Target sequence: MKNSLVLILLLVMFSCVNNKPRRPIAPKPSTTIFSYTTKELKKLNKVEDDKIKVLIENDSTRTYIKSQYGFWYTYEKQVNEELATPKESDVVEIKYNIKDLKDNLIYSEQELGLLTYKVDKEDFISGLQRGIKLMKTGETITFVLPSYTAFGITGDGNKIGINTSIKSTVTLLNIK

Starting binder sequence: DIIEYLEKRVKEMKKYASEQSSNAMDKHLNLLKEASKKGDYELAKQYEIALYIIFDKLESLRQ

In silico complex, binder last:
């Protein structure tokens, strides 16, 4: 894989006899753009993770679960019935908010409205794309998302800046 | 021209973007233009990279 990508770049350079090269090429995968910034990103991620761990440990009223995807979650309302969870290409209806780690509201449920979302087929908050697949219809889950599972180093272009951890309380209303 | 290319890519990728990703692309494109006008090419490159990160996310959903 990596060798093939390097070969493609070299071939483009040698093939561009008549062209002005410098067509931007998608960066090497993931959030890692510069080799020198990888170490700094790891430090930032650890600081975020440690901050969230302290927050969770200090919240004695809830049981938090660490996902394999880098976020934590807790059930506000859990459904005990054996119900399906969303799968790729399912169309779901959800309502959700976005808060900071101190529970100050950034975007209310009313502002965001009802979201109809096709699982894995539409753009959405990366941590919530994965988190929704954990949910049964009727459940409400609060997700605690480090920035790298939320809006990352780009922010949302509005109220959420770069490298910002968030909370989101999501209700799965329907799987169509 | 890199700015012209990025303007085209943003317009194309908005078709696949959530409101948040669309806003993020617009913001970074504007910041890139401002930095370029001031001759701050190191800062402009940071905004260009942010756009490529967003494009990569959206491209993966397109395919």
């Amino acid at each position: 894989m990596k060798n093939s990508l390097v070969l493609i770049l070299l071939l483009v350079m040698f093939s561009c006899v008549n062209n002005k090269p410098r067509r931007p090429i998608a960066p090497k995968p993931s959030t890692t753009i510069f080799s020198y910034t990888t170490k700094e990103l790891k430090k930032l991620n650890k600081v975020e993770d440690d901050k969230i761990k302290v927050l969770i440990e200090n919240d004695s009223t809830r049981t938090y679960i660490k996902s394999q995807y880098g976020f934590w979650y807790t059930y506000e309302k859990q459904v005990n019935e054996e119900l399906a969870t969303p799968k790729e290409s399912d169309v779901v209806e959800i309502k959700y908010n976005i808060k900071d780690l101190k529970d100050n509201l950034i975007y209310s449920e009313q502002e965001l409205g009802l979201l109809t979302y096709k699982v894995d087929k539409e753009d959405f908050i990366s941590g919530l794309q994965r988190g929704i697949k954990l949910m049964k219809t009727g459940e409400t889950i609060t997700f605690v998302l480090p920035s790298y599972t939320a809006f990352g180093i780009t922010g949302d272009g509005n109220k959420i800046g770069i490298n910002t951890s968030i909370k989101s309380t999501v209700t799965l209303l329907n799987i169509k | 021209d890199i700015i012209e290319y990025l303007e085209k890519r943003v317009k194309e990728m908005k078709k696949y973007a959530s409101e948040q990703s669309s806003n993020a692309m617009d913001k970074h494109l504007n910041l890139l233009k401002e930095a370029s006008k001031k001759g701050d090419y190191e800062l402009a490159k940071q905004y260009e990279i942010a756009l490529y990160i967003i494009f990569d996310k959206l491209e993966s959903l397109r395919q």

The target is a peptidyl-prolyl cis-trans isomerase from Flavobacteriia, and the binder is a 63-residue, three-helix minibinder. The site is mostly loops: the target's acidic Glu122 and Asp123, its stretch from Phe151 to Gly157, and its hydrophobic Ile33 and Phe34. The binder meets these with helices 2 and 3 and the loop after helix 1.

All structures and binding effects here come from computer prediction, not laboratory measurement. Each variant is compared with the baseline, the best design so far. Substituted residues always belong to the binder.

## Variant 1: His28 and Lys57

Q: His28, in helix 2, rests against target Thr154. Lys57, in helix 3, forms a salt bridge with target Asp123 and hydrogen-bonds to target Phe124's backbone. Do phenylalanine in place of His28 and proline in place of Lys57 make a stronger or weaker candidate?

A: Much weaker, by prediction, with no reliable binding arrangement. Proline removes the charge and tends to break helices, making it the likelier culprit, though the substitutions are not separated.

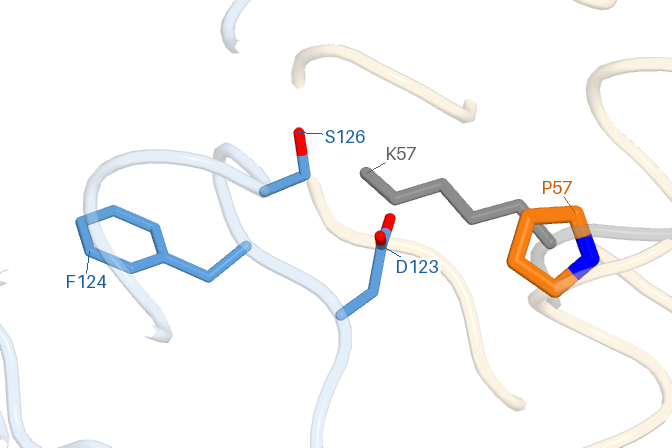
Proline in place of Lys57, laid onto the baseline pose near target Asp123 and Phe124, with the old side chain gray, the new orange and target residues blue. Only one of the repeated predictions is pictured each time, with dashes for its possible hydrogen bonds; the text follows the consensus of the predictions, so the two can differ.

## Variant 2: Ser36

Q: Ser36, in helix 2, has no consistent target contact. Is aspartate in its place favourable?

A: It is predicted to be neutral. The pose moves, but aspartate finds no lasting partner either, and serine stays.

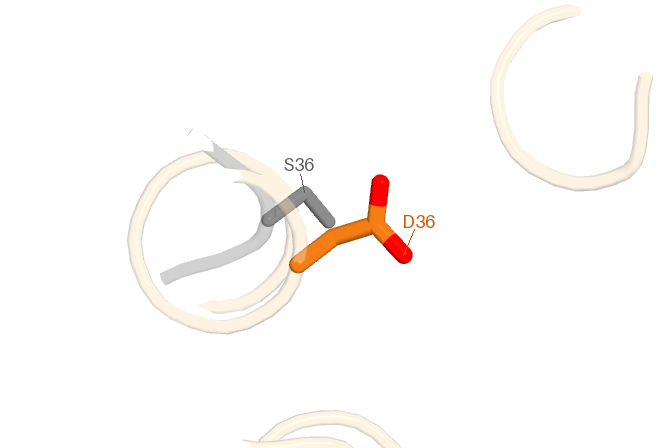
Aspartate in place of Ser36, with no target residue close enough to draw.

## Variant 3: Lys27

Q: Lys27, in helix 2, lies against target Gly157. Does glutamate in its place make the binder stickier?

A: Far less sticky, the model says, and no dependable pose emerges. The new negative charge may be repelled by target Asp156, next to that glycine.

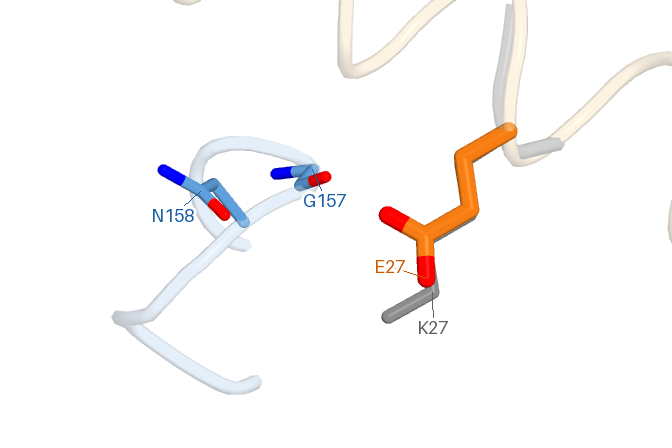
Glutamate in place of Lys27, overlaid on the baseline pose near target Gly157 and Asn158.

## Variant 4: Asn23 and Ile54

Q: Asn23, in helix 2, touches target Gly157, while Ile54, in helix 3, touches target Thr154. What happens with histidine in place of Asn23 and glutamine in place of Ile54?

A: Predicted binding weakens sharply, and the binder's placement becomes uncertain. Histidine adds bulk against a loop and glutamine makes a hydrophobic contact polar; either could be responsible.

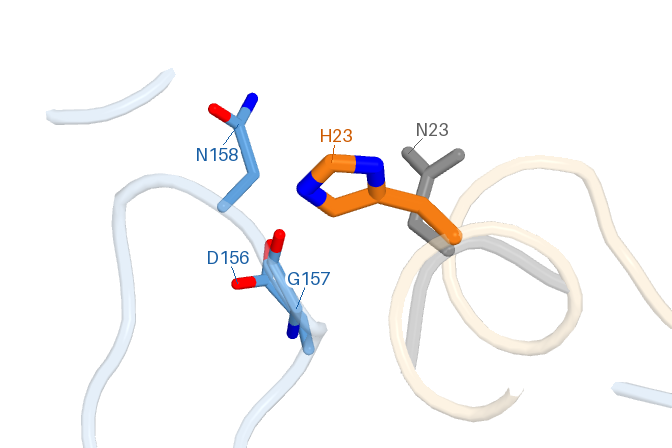
Histidine in place of Asn23, overlaid on the baseline pose near target Asp156, Gly157 and Asn158.

## Variant 5: Ile54

Q: Would aspartate in place of Ile54, again facing target Thr154, improve affinity?

A: No, computed affinity drops steeply, with no trustworthy pose. Burying a charge is costly, and both polar replacements are consistent with a need for hydrophobic packing here.

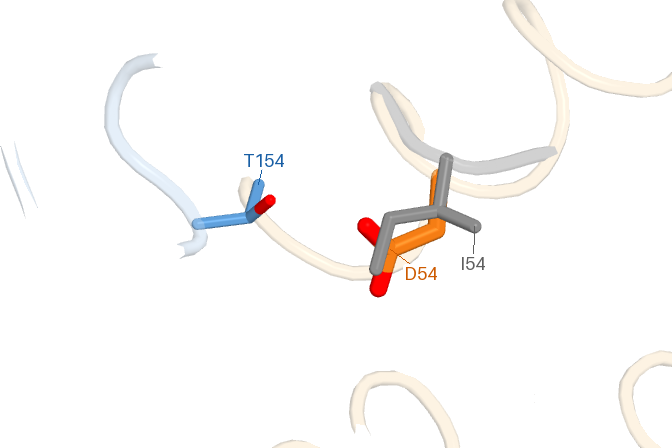
Aspartate in place of Ile54, overlaid on the baseline pose near target Thr154.

## Variant 6: Ala17

Q: Ala17, in the loop after helix 1, grazes target Asp123. Does valine in its place make a stronger or weaker candidate?

A: Far weaker in the model, which cannot settle on a complex. Extra bulk may disturb the loop that presents the binder's Ser18 to target Asp123.

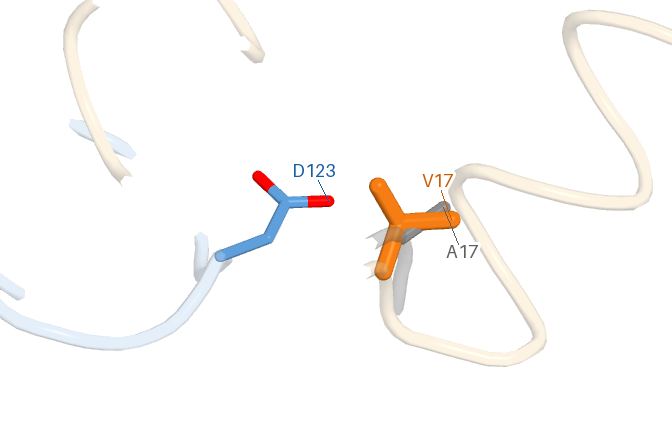
Valine in place of Ala17, overlaid on the baseline pose near target Asp123.

## Variant 7: His28

Q: Is threonine in place of His28, the ring against target Thr154, a favourable change?

A: No, it is predicted to be very unfavourable, leaving the pose in doubt. Threonine probably lacks the ring's reach, and its branched side chain suits helices poorly.

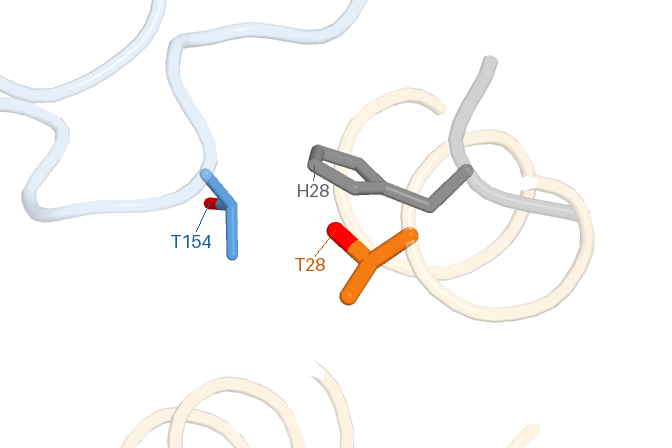
Threonine in place of His28, beside target Thr154.

## Variant 8: Tyr52

Q: Tyr52, in helix 3, only brushes target Pro24. Does arginine in its place make the binder stickier?

A: Much less sticky, by prediction, without a convincing pose. So light a contact explains little, though target Arg23 nearby might repel the added charge.

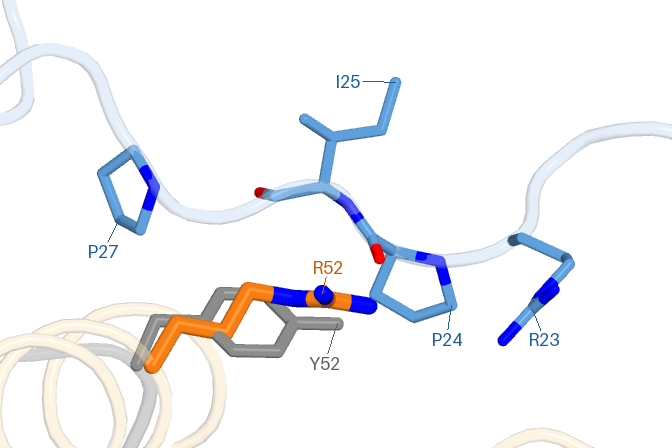
Arginine in place of Tyr52, overlaid on the baseline pose near target Arg23, Pro24 and Pro27.

## Variant 9: Asn23

Q: What happens with histidine in place of Asn23 alone, against target Gly157?

A: Modelled binding gets weaker, and the placement is unreliable. The ring may fit poorly against this loop. The loss is smaller than in variant 4, suggesting that Gln54 also did harm there.

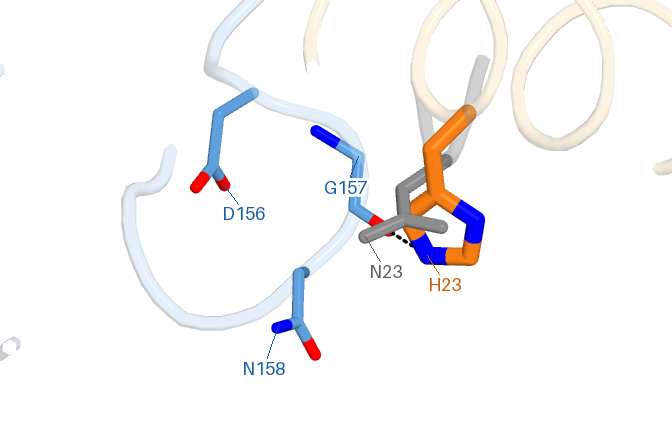
Histidine in place of Asn23, beside target Asp156, Gly157 and Asn158.

## Variant 10: Lys45

Q: Lys45, in helix 3, has no regular partner on the target. Does glutamate in its place improve affinity?

A: Yes, predicted affinity improves, and this becomes the baseline. The pose shifts and Glu45 just reaches target Ile33, too little to explain the gain. Negative charge may better suit the target's nearby basic segment, which includes Arg22 and Arg23.

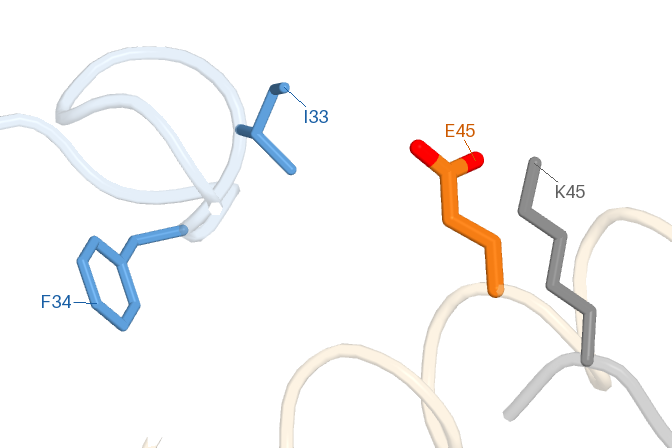
Glutamate in place of Lys45, beside target Ile33 and Phe34.

## Variant 11: Tyr5 and Tyr16

Q: In helix 1, Tyr5 makes no sustained target contact and Tyr16 skims target Asp123. Do isoleucine in place of Tyr5 and tryptophan in place of Tyr16 strengthen or weaken the candidate?

A: They weaken it greatly in the prediction, and no credible pose remains. The contacts do not explain this; the binder's own packing may suffer.

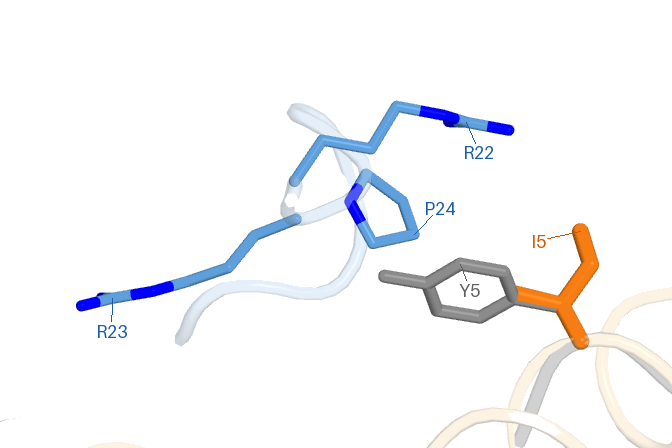
Isoleucine in place of Tyr5, overlaid on the baseline pose near target Arg22, Arg23 and Pro24.

## Variant 12: Arg9 and Tyr52

Q: Arg9, in helix 1, has no stable target contact, while Tyr52 now lies against target Pro27 and Pro29. Are lysine in place of Arg9 and isoleucine in place of Tyr52 favourable?

A: No, the pair is computed to be unfavourable. The pose moves, and neither new residue keeps hold of the target. Aromatic rings pack well on prolines, so losing tyrosine is a plausible, unproven cause.

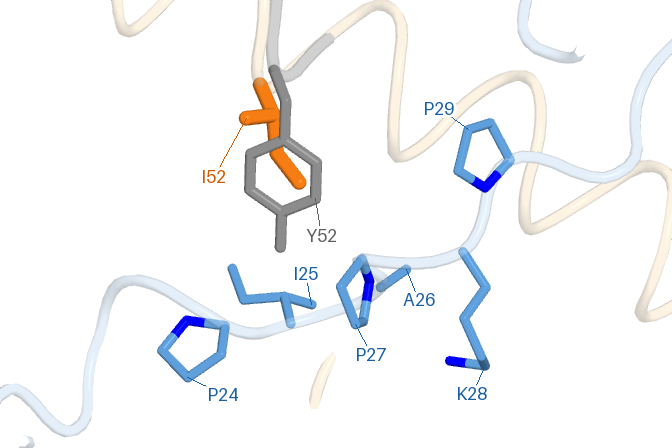
Isoleucine in place of Tyr52, beside the target stretch from Pro24 to Pro29.

## Variant 13: Tyr16 and Glu59

Q: Tyr16 skims target Asp123, and Glu59, in helix 3, lacks a steady target contact. Do arginine in place of Tyr16 and aspartate in place of Glu59 make the binder stickier?

A: Less sticky, the model predicts. In the shifted pose, Arg16 only grazes target Asp123, forming no salt bridge, and Asp59 remains unengaged. These contacts leave the loss unexplained.

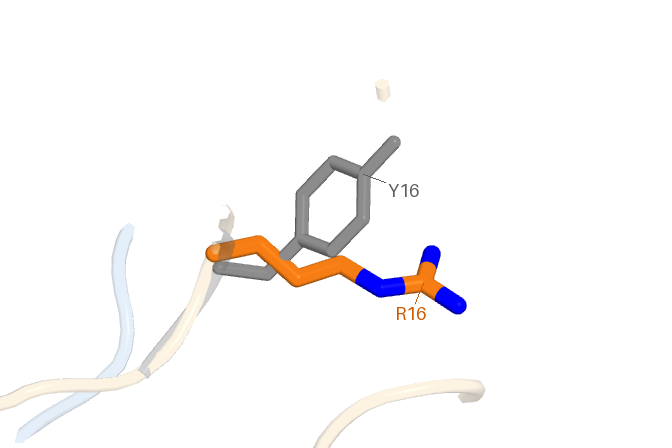
Arginine in place of Tyr16, with the old binder laid onto the new pose and no target residue close enough to draw.

## Variant 14: Ser18 and Ile49

Q: The loop residue Ser18 hydrogen-bonds to target Asp123 through both backbone and side chain. Ile49, in helix 3, now touches target Pro29. What happens with asparagine in place of Ser18 and alanine in place of Ile49?

A: Predicted binding falls sharply, with no well-supported pose. Asparagine may spoil the close hydrogen-bond geometry, and alanine gives up hydrophobic surface; their shares cannot be separated.

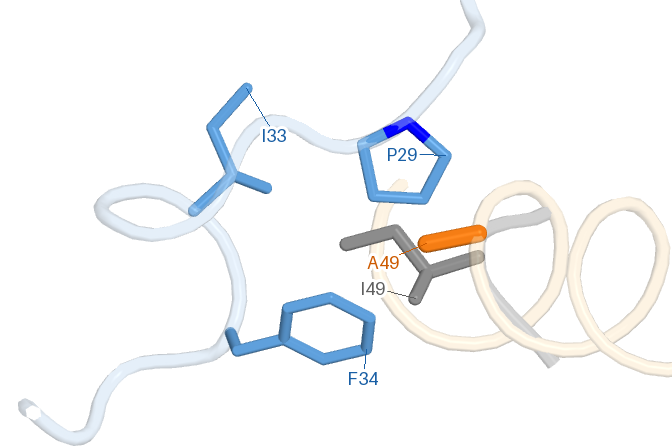
Alanine in place of Ile49, overlaid on the baseline pose near target Pro29, Ile33 and Phe34.

## Variant 15: His28 and Ser36

Q: His28 still rests on target Thr154, and Ser36 remains unengaged. Do tyrosine in place of His28 and aspartate in place of Ser36 improve affinity?

A: Yes, modelled affinity rises, and both join Glu45 in the baseline. Tyr28 contacts target Phe34 and Thr154 and hydrogen-bonds to the latter's backbone. As the pose shifts, binder Gln46 gains backbone hydrogen bonds to target Thr31 and Ile33, while Tyr52 leaves target Pro27 and Lys57 loses its bond to target Phe124. Asp36 has no steady contact and was neutral alone on the earlier baseline, so tyrosine's larger, hydrogen-bonding ring probably drives the gain.

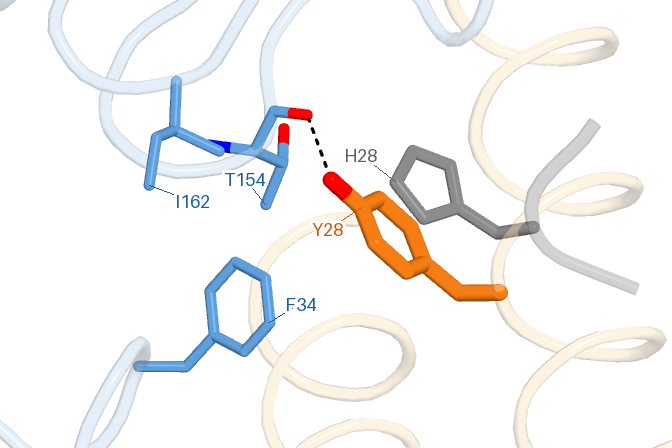
Tyrosine in place of His28, beside target Phe34, Thr154 and Ile162.

## Variant 16: Gln20 and Leu61

Q: Gln20, in helix 2, touches target Phe151 and Asp156. Leu61, in helix 3, leans on target Glu122 and Asp123. Do methionine in place of Gln20 and alanine in place of Leu61 make a stronger or weaker candidate?

A: Much weaker, as computed, with no secure placement. Shortening leucine may uncover the contacts around target Asp123, but methionine's part is unknown.

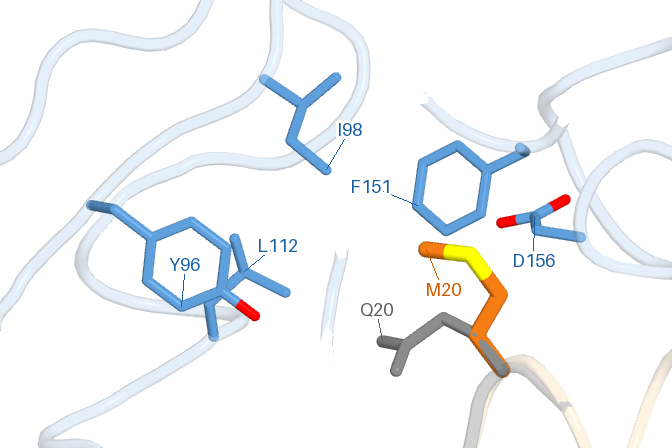
Methionine in place of Gln20, overlaid on the baseline pose near target Ile98, Phe151 and Asp156.

## Variant 17: Gln20 and Ile53

Q: Gln20 meets target Phe151 and Asp156, while Ile53, in helix 3, meets target Ile153 and Thr154. Are tryptophan in place of Gln20 and methionine in place of Ile53 favourable?

A: The prediction is neutral, so the baseline stays. Trp20 reaches a hydrophobic pocket including target Ile98, Tyr107, Leu112 and Ile125, and hydrogen-bonds to target Tyr96. Met53 adds target Phe34. However, the pose shifts, pulling binder Asn23 from target Gly157 and binder Gln46 from target Thr31. Gains and losses may cancel.

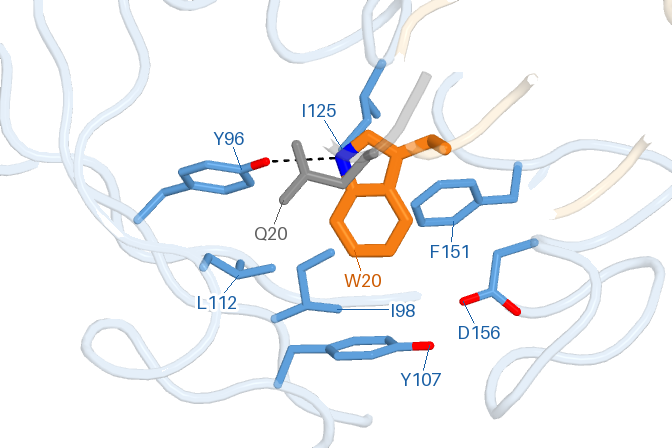
Tryptophan in place of Gln20, among target Tyr96, Ile98, Tyr107, Ile125 and Phe151.

## Variant 18: Ala17

Q: Does methionine in place of Ala17, at the fringe of target Asp123, make the binder stickier?

A: Far less sticky, by prediction. Methionine still only grazes that aspartate, while the pose moves and binder Gln46 loses target Thr31. Together with valine's result, this suggests the loop needs a small residue.

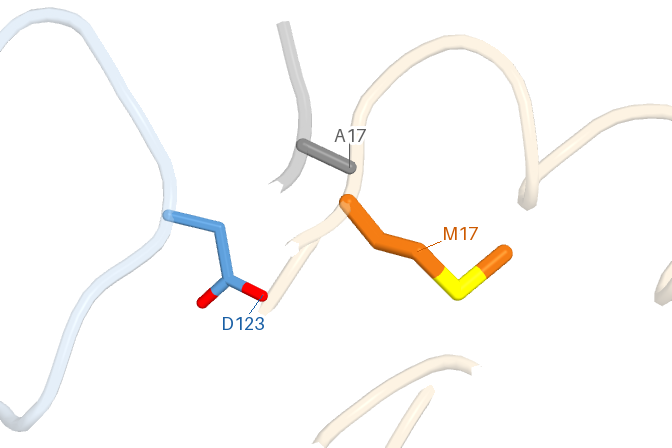
Methionine in place of Ala17, beside target Asp123.

## Variant 19: Gln20

Q: What happens with phenylalanine in place of Gln20 alone, against target Phe151 and Asp156?

A: Predicted binding improves, giving a new baseline. Phe20 keeps both contacts and adds target Ile98, Tyr107 and Ile125. The pose adjusts so that binder Glu45 touches target Arg23 and binder Glu48 forms a salt bridge with it. Phenylalanine probably fills the pocket without displacing other contacts, as bulkier tryptophan may have done.

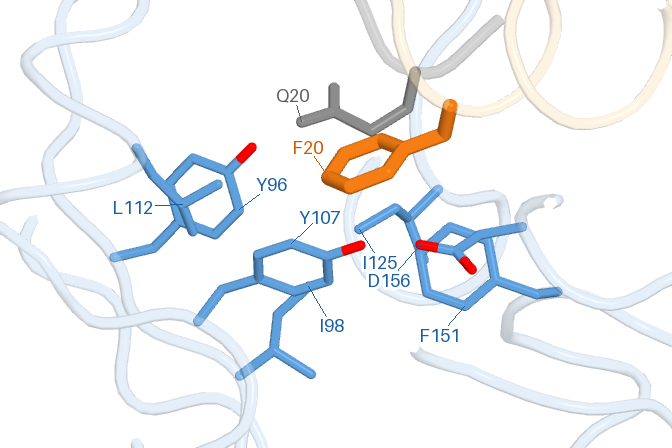
Phenylalanine in place of Gln20, among target Ile98, Tyr107, Ile125, Phe151 and Asp156.

## What this target wants

The best design carries Phe20, Tyr28, Asp36 and Glu45. It is predicted to bind far better than the start, with a confidently modelled interface.

Final binder sequence: DIIEYLEKRVKEMKKYASEFSSNAMDKYLNLLKEADKKGDYELAEQYEIALYIIFDKLESLRQ

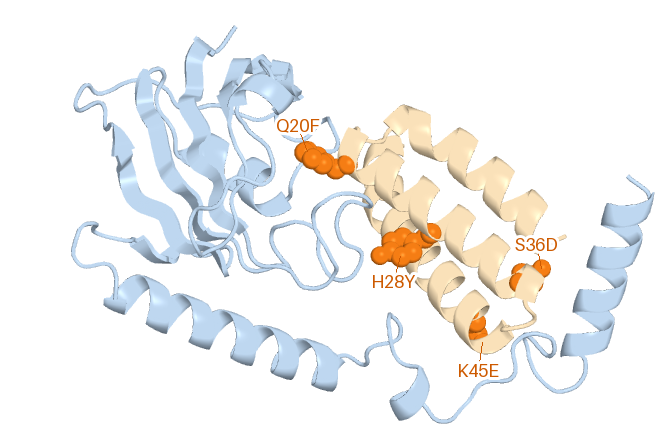
The final complex, with the target pale blue, the binder pale orange and side chains differing from the start as orange spheres.

The predictions favour two aromatic anchors in helix 2: Phe20 in the pocket by target Phe151, and Tyr28 against target Phe34 and Thr154. Helix 3 supplies hydrophobic support, with Ile49 and Ala50 on target Phe34 and Ile53 and Ile54 on target Thr154, while its Gln46 hydrogen-bonds to the target's Ile33 to Ser35.

Target Asp123 is held by hydrogen bonds from binder Ser18 and Ser21 and a salt bridge from Lys57, with Leu58 and Leu61 alongside. The target's basic segment appears to suit acids: binder Glu45 and Glu48 meet target Arg23, and binder Asp36 ultimately pairs with target Arg22.

The predictions argue against enlarging binder Ala17, histidine at 23, threonine at 28, negative charge at 27 or 54, and arginine at 52. Less certainly, since they were changed only in pairs, they favour retaining binder Tyr16, Ser18, Ile49, Lys57 and Leu61.